# Editing a minibinder against a Clostridium MarR/EmrR family transcriptional regulator

The target was a MarR/EmrR family transcriptional regulator from Clostridium, possibly a single domain of it: MISQNKFCIINVLQKMLDKLRMIEIKRAEELEISVVQVHAIFEIGKLREVSTNEFSKILYLDKNTVNKIVNNLVDEKFVLRHIHPENTRHVILKLTENGQKIYENIRDDFKLYCKRILDNLPEKSRESITKDFEILLKSMEDNA

The starting minibinder was: RREELRDYFRRELGSHPGYTIEETFSTTFGLMILFEILYTLAAEQIAAESDLDPDEVEDAAFDRAERIMRAFVRLLPAARSQ

The two are predicted to dock like this:
């Protein structure tokens, strides 16, 4: 099996992607919550404050699904809801102190992982890797 | 710029019936990290190969990494069905 070089490249890219996904999966297992809930904590932390309506758009999920996610996070004391002081129809989401700590741990895990990958690359590979990826992906698209 | 790319990934993956909500979010997150790695490498390469000012380097690096990631994300659903 030559692995038909195209199929090997796709498999390598998927393995890289699977490793990157494991950061959220590992945190979800540690906290005994879903991966979607870990991701929601991360997104709310990035925004500091977000309305439920805006959050639904960011997650690309309907309001009922978002409400279920948020209800679970509030029950676990990672997220707070409060009503906008000037418009009682708007519900604002913020992280609790514990939710903030989770966000910061996830953020730091990603930064460390990126740093390790970049630091471990041979210098010559750093100079050419994105160019070589672009050539390979274009070849794959042309032969699809 | 990054926000638009993340939204593109989420929509591209979420339109395929083979992706659960959890997979769409975790995959989008992984794609954004991969983008940042490629962007950093592209910026280093472009700065070393040219006399572009820093803003021009950033724009060119973003464009290169974005093209790679857009091509990659379109291939993911087909690869999974194999």

All structures and changes in binding described here were predicted by computation, and none was measured.

1. With F25I/Q45N, predicted binding stayed about where it was. Binder I25 still touched target V36 and H39 but no longer reached L59 and L61. Binder N45 traded glutamine's hydrogen bond to target T130 for bonds to the backbone of R126 and E127. A loss and a gain may have cancelled. The starting design remained the template, the best design so far and the basis for the next edits.

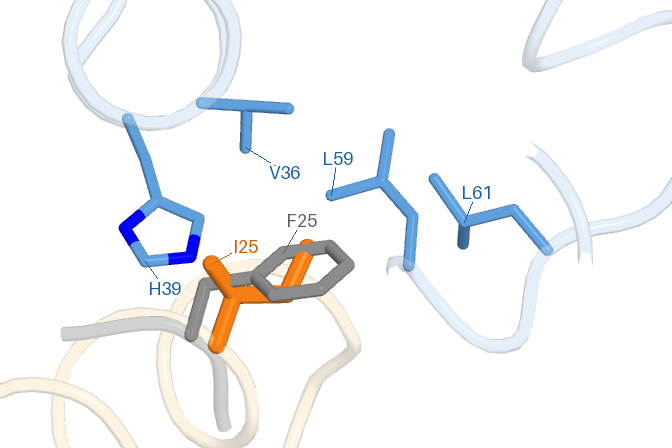
F25I beside target V36, H39, L59 and L61, with the old side chain in gray, the new one in orange and target residues in blue. Only one of the repeated predictions is pictured each time, with dashes for its possible hydrogen bonds; the text follows the consensus of the predictions, so the two can differ.

2. Following L41W/A79N, the complex showed impaired binding in the prediction. Binder L41, on helix 2, had nestled among target L118, L121, R126 and I129, while binder A79, on helix 3, only grazed target I10 and Q14. Tryptophan may have been too bulky, but the variant could not be placed reliably, so its contacts were unknown.

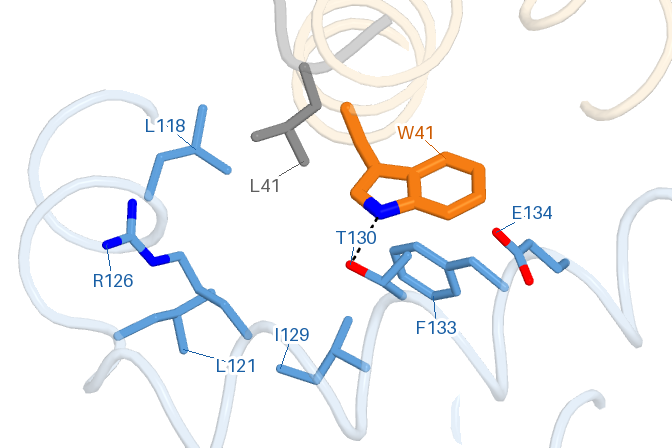
L41W with target L118, L121, R126 and I129.

3. Predicted affinity after I21V/S26E was essentially unchanged. On helix 2, binder V21 kept target L61 but let go of V36. Binder E26 replaced serine's hydrogen bond to target R21 with a salt bridge and also reached I25 and V35. The new charge pair came with no net benefit, and the template stood.

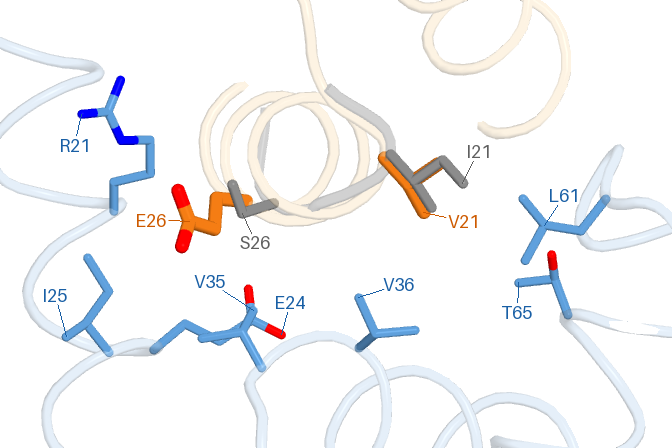
I21V and S26E near target R21, I25, V35, V36 and L61.

4. In the presence of D7R, modelled binding appeared enhanced. On helix 1, binder D7 had scarcely reached target I58. The longer arginine lay against I58 and formed a salt bridge with target E54, and nearby binder R10 gained a hydrogen bond to target H39. A positive charge probably suited this acidic neighbourhood better than a negative one. D7R entered the template.

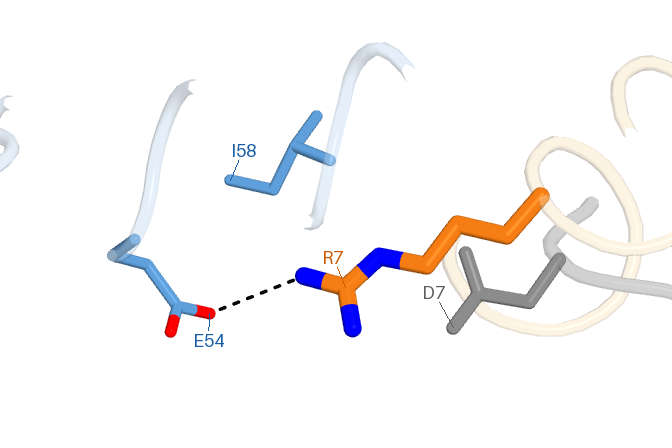
D7R beside target E54 and I58.

5. F72M seemed to leave predicted affinity intact. On helix 3, binder F72 had rested against target L13 and F133; methionine retained both and added L137. A flexible nonpolar chain apparently served this patch about as well as a ring. The edit was not kept.

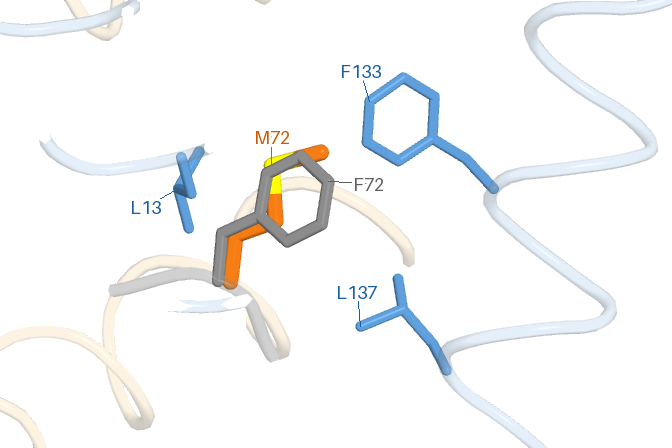
F72M with target L13, F133 and L137.

6. When it came to I33A, computed binding got worse. Binder I33, in the middle of helix 2, had fitted against target L20, F110 and C114. Alanine lost C114 and presumably left this hydrophobic site underfilled.

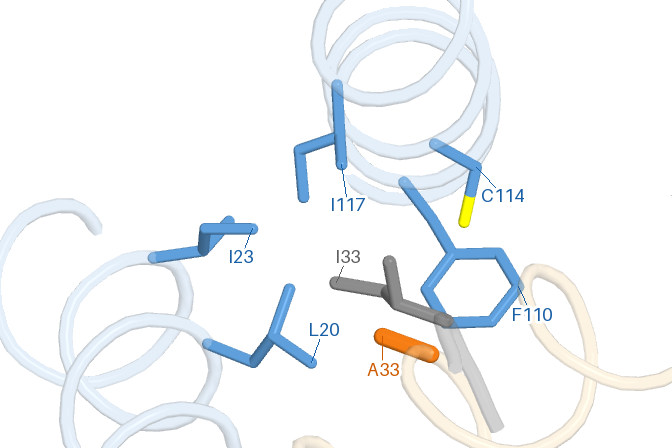
I33A among target L20, F110 and C114.

7. Following L31M/R67K, the modelled complex showed about the same binding. Binder M31 touched target L17, as leucine had. On helix 3, binder K67 lost arginine's salt bridge with target E134 and leaned on L137 instead. Both edits preserved the general character of the side chain, which may explain the tolerance. Neither was carried forward.

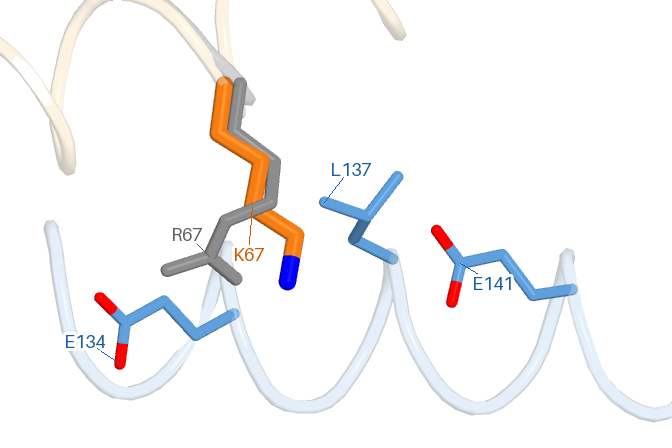
R67K near target E134, L137 and E141.

8. Computed affinity after S26A/T40L hardly differed from the template's. Binder A26 stayed against target R21 but gave up the hydrogen bond to it and the contact with I25. Binder L40 met target L118 just as threonine had. The serine's hydrogen bond thus looked dispensable, at least in this pairing, and the template was retained.

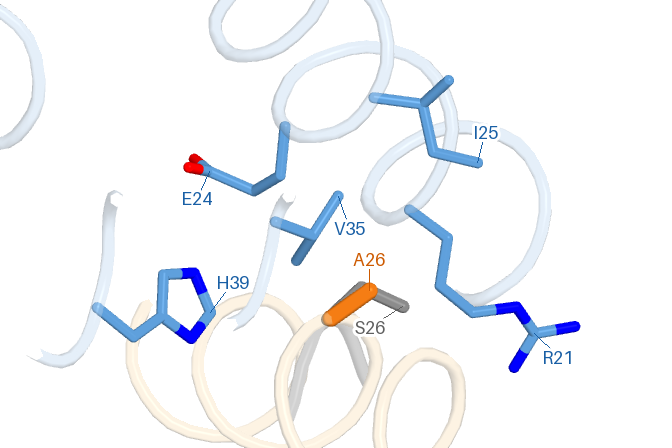
S26A beside target R21 and I25.

9. With F25L present, predicted binding appeared diminished. The binder's ring had spanned target V36, H39, L59 and L61, and leucine fell short of L59 and L61. Binder R7 also lost target I58, and binder I21 lost target V36. The ring's reach probably helped, although isoleucine had shed the same contacts in variant 1 without a net cost, perhaps because of its shape or the accompanying Q45N.

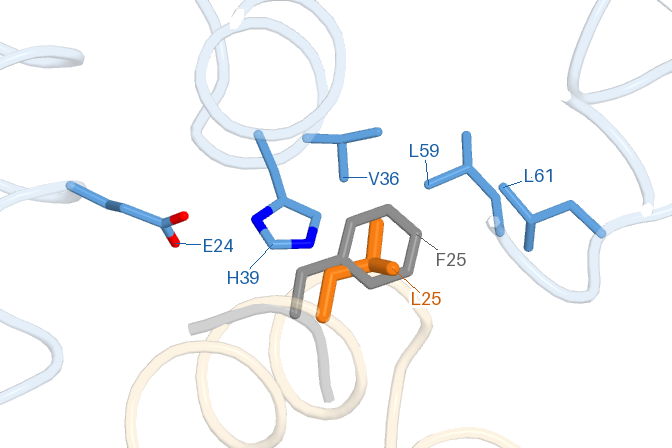
F25L with target V36, H39, L59 and L61.

10. L41F/R64V seemed to diminish modelled affinity. Binder F41 kept leucine's target partners, L118, L121, R126 and I129, whereas binder V64 lost target E134 and found no steady replacement. An awkward fit of the ring or the loss of arginine near an acidic residue could have been responsible; the variant did not separate them.

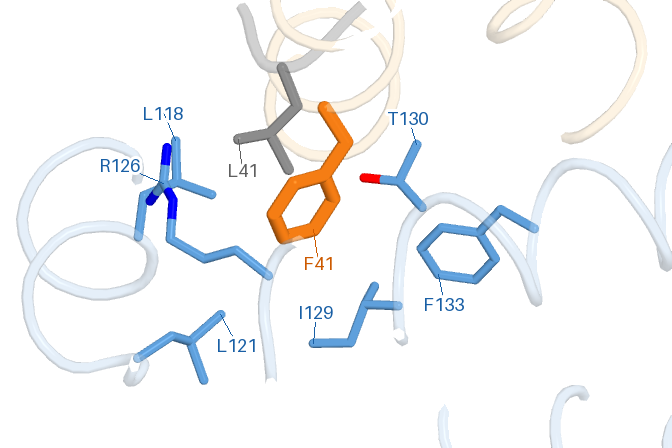
L41F among target L118, L121, R126 and I129.

11. As for I21T, predicted binding held roughly steady. Like valine earlier, binder T21 retained target L61 and lost V36, suggesting that this position could accept a smaller, even somewhat polar, side chain. The template kept isoleucine.

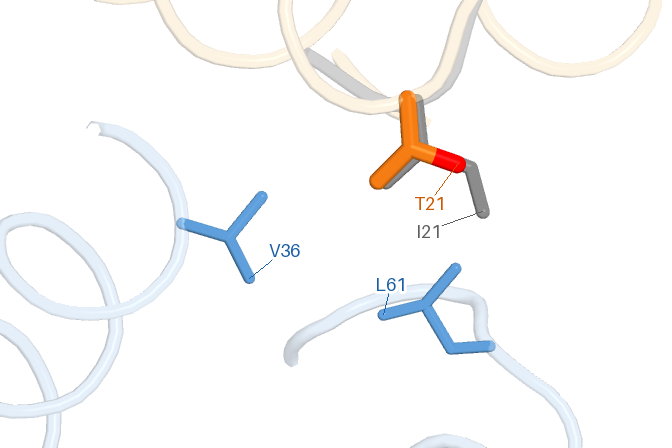
I21T beside target V36 and L61.

12. Following S26V/E44Y, the complex showed poorer computed binding. Binder V26 touched target R21 and V35 but could not form serine's hydrogen bond. Binder Y44 lost glutamate's salt bridge with target R126 and made no lasting contact. Elsewhere, binder R10 lost its hydrogen bond to target H39, and binder F25 slipped off target L61. Either edit might have caused the decline.

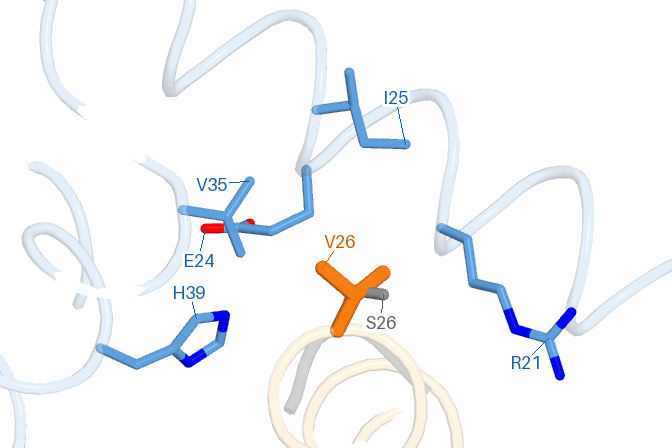
S26V near target R21, I25 and V35.

13. Predicted affinity after I21L/L41Q was reduced. Binder L21 preserved the contacts with target V36 and L61, but binder Q41 kept only target L118 and R126, losing L121 and I129. A polar amide in this largely nonpolar pocket was the likelier cause, though it was not tested alone.

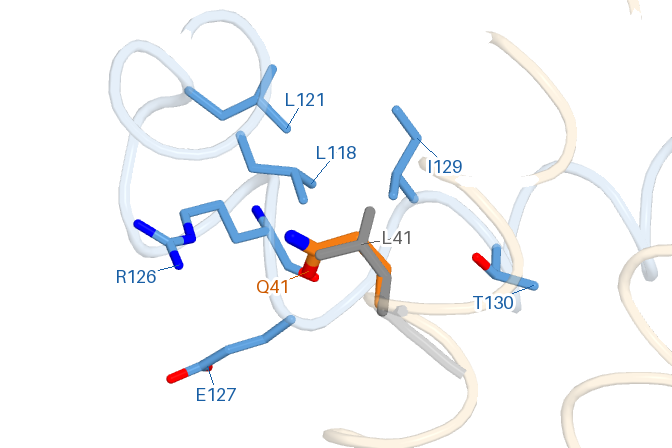
L41Q with target L118, L121, R126 and I129.

14. In the presence of F29V/E36W, modelled binding appeared weaker. On helix 2, binder F29 had lain against target I23, E24, F42, I106 and F110, and valine reached only E24. Binder W36 kept target F110 and added C114. The lost aromatic packing, the bulky tryptophan or both may have been costly.

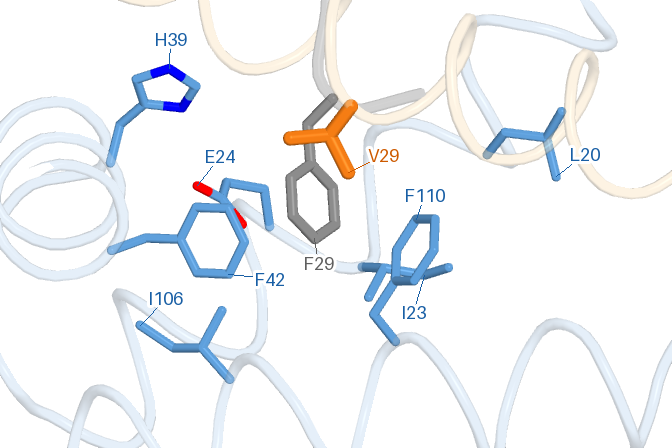
F29V among target I23, E24, F42, I106 and F110.

15. E22R/F29V seemed to enhance predicted affinity. Binder V29 again touched only target E24. Binder R22 kept target V35 and added I25, despite lying near the like charge of R21, and binder S26 gained a backbone hydrogen bond to target E24. These contacts did not fully explain the gain. The contrast with variant 14 pointed to the partner edits and did not show that valine itself helped. Both E22R and F29V joined the template.

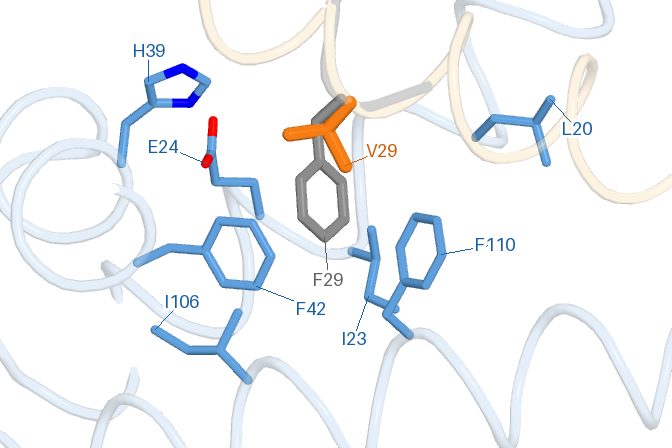
F29V with target E24, F42, I106 and F110.

16. When it came to R10Y/V29F, computed binding got better. On helix 1, binder Y10 gave up arginine's salt bridge with target E43 and its hydrogen bond to the I58 backbone. It hydrogen-bonded to target H39 and E43 while lying against them, I58 and L59, as suits a ring tipped with a hydroxyl. Restored binder F29 regained target I23, F42, I106 and F110. Either ring could have supplied the improvement, and both entered the template.

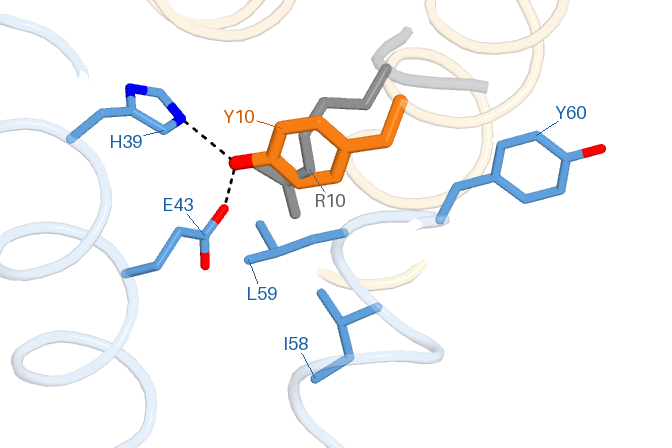
R10Y beside target H39, E43, I58 and L59.

17. Following R6A/E44G, the complex showed practically unchanged binding in the prediction. Binder R6 had formed a salt bridge with target E43, and binder E44 one with target R126; neither replacement held a steady contact. These bridges may have contributed little, or relief of repulsion between binder R6 and target K46 may have offset their loss. The template stayed as it was.

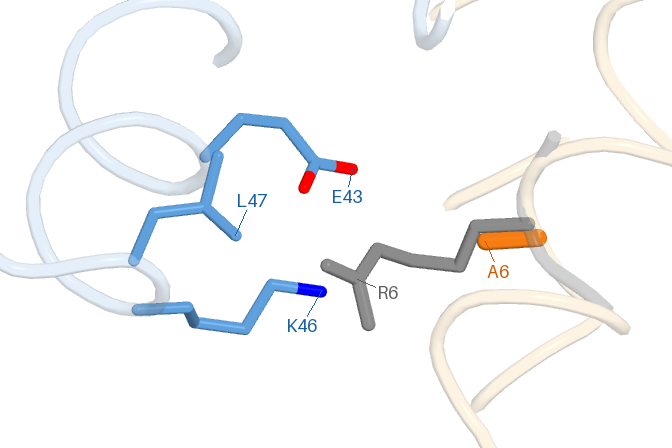
R6A near target E43, K46 and L47.

The best design overall was variant 16, which differed from the start by D7R/R10Y/E22R. It was predicted to bind far better than the start, with a confidently modelled interface. Its sequence was: RREELRRYFYRELGSHPGYTIRETFSTTFGLMILFEILYTLAAEQIAAESDLDPDEVEDAAFDRAERIMRAFVRLLPAARSQ

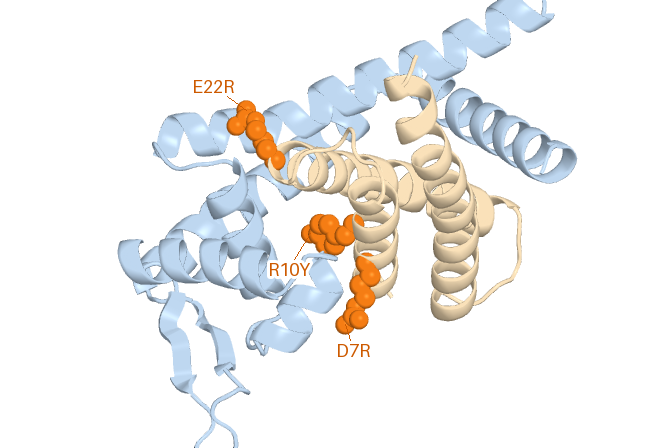
The whole final complex, with the target in pale blue, the binder in pale orange and side chains that differ from the start as orange spheres.

Against this target, the predictions favored a well-filled hydrophobic face on binder helix 2: an aromatic ring at 25, a substantial aliphatic side chain at 33 and leucine at 41. Phenylalanine at 29 packed broadly, though its contribution was never isolated. On helix 1 they favored arginine at 7, facing target E54. Binder Y10, beside target H39 and E43, and binder R22, beside target V35, each arrived in a favorable pair of edits. Binder positions 21 and 72 tolerated other side chains, as did 6, 31, 40 and 67 in paired edits, while 26 and 44 gave mixed results.

The predictions argued against alanine at binder position 33, leucine at 25 and, with the caution owed to paired edits, aromatic or polar replacements at 41 and tryptophan at 36. They also gave no reason to value every salt bridge, since several came or went with little change in predicted binding.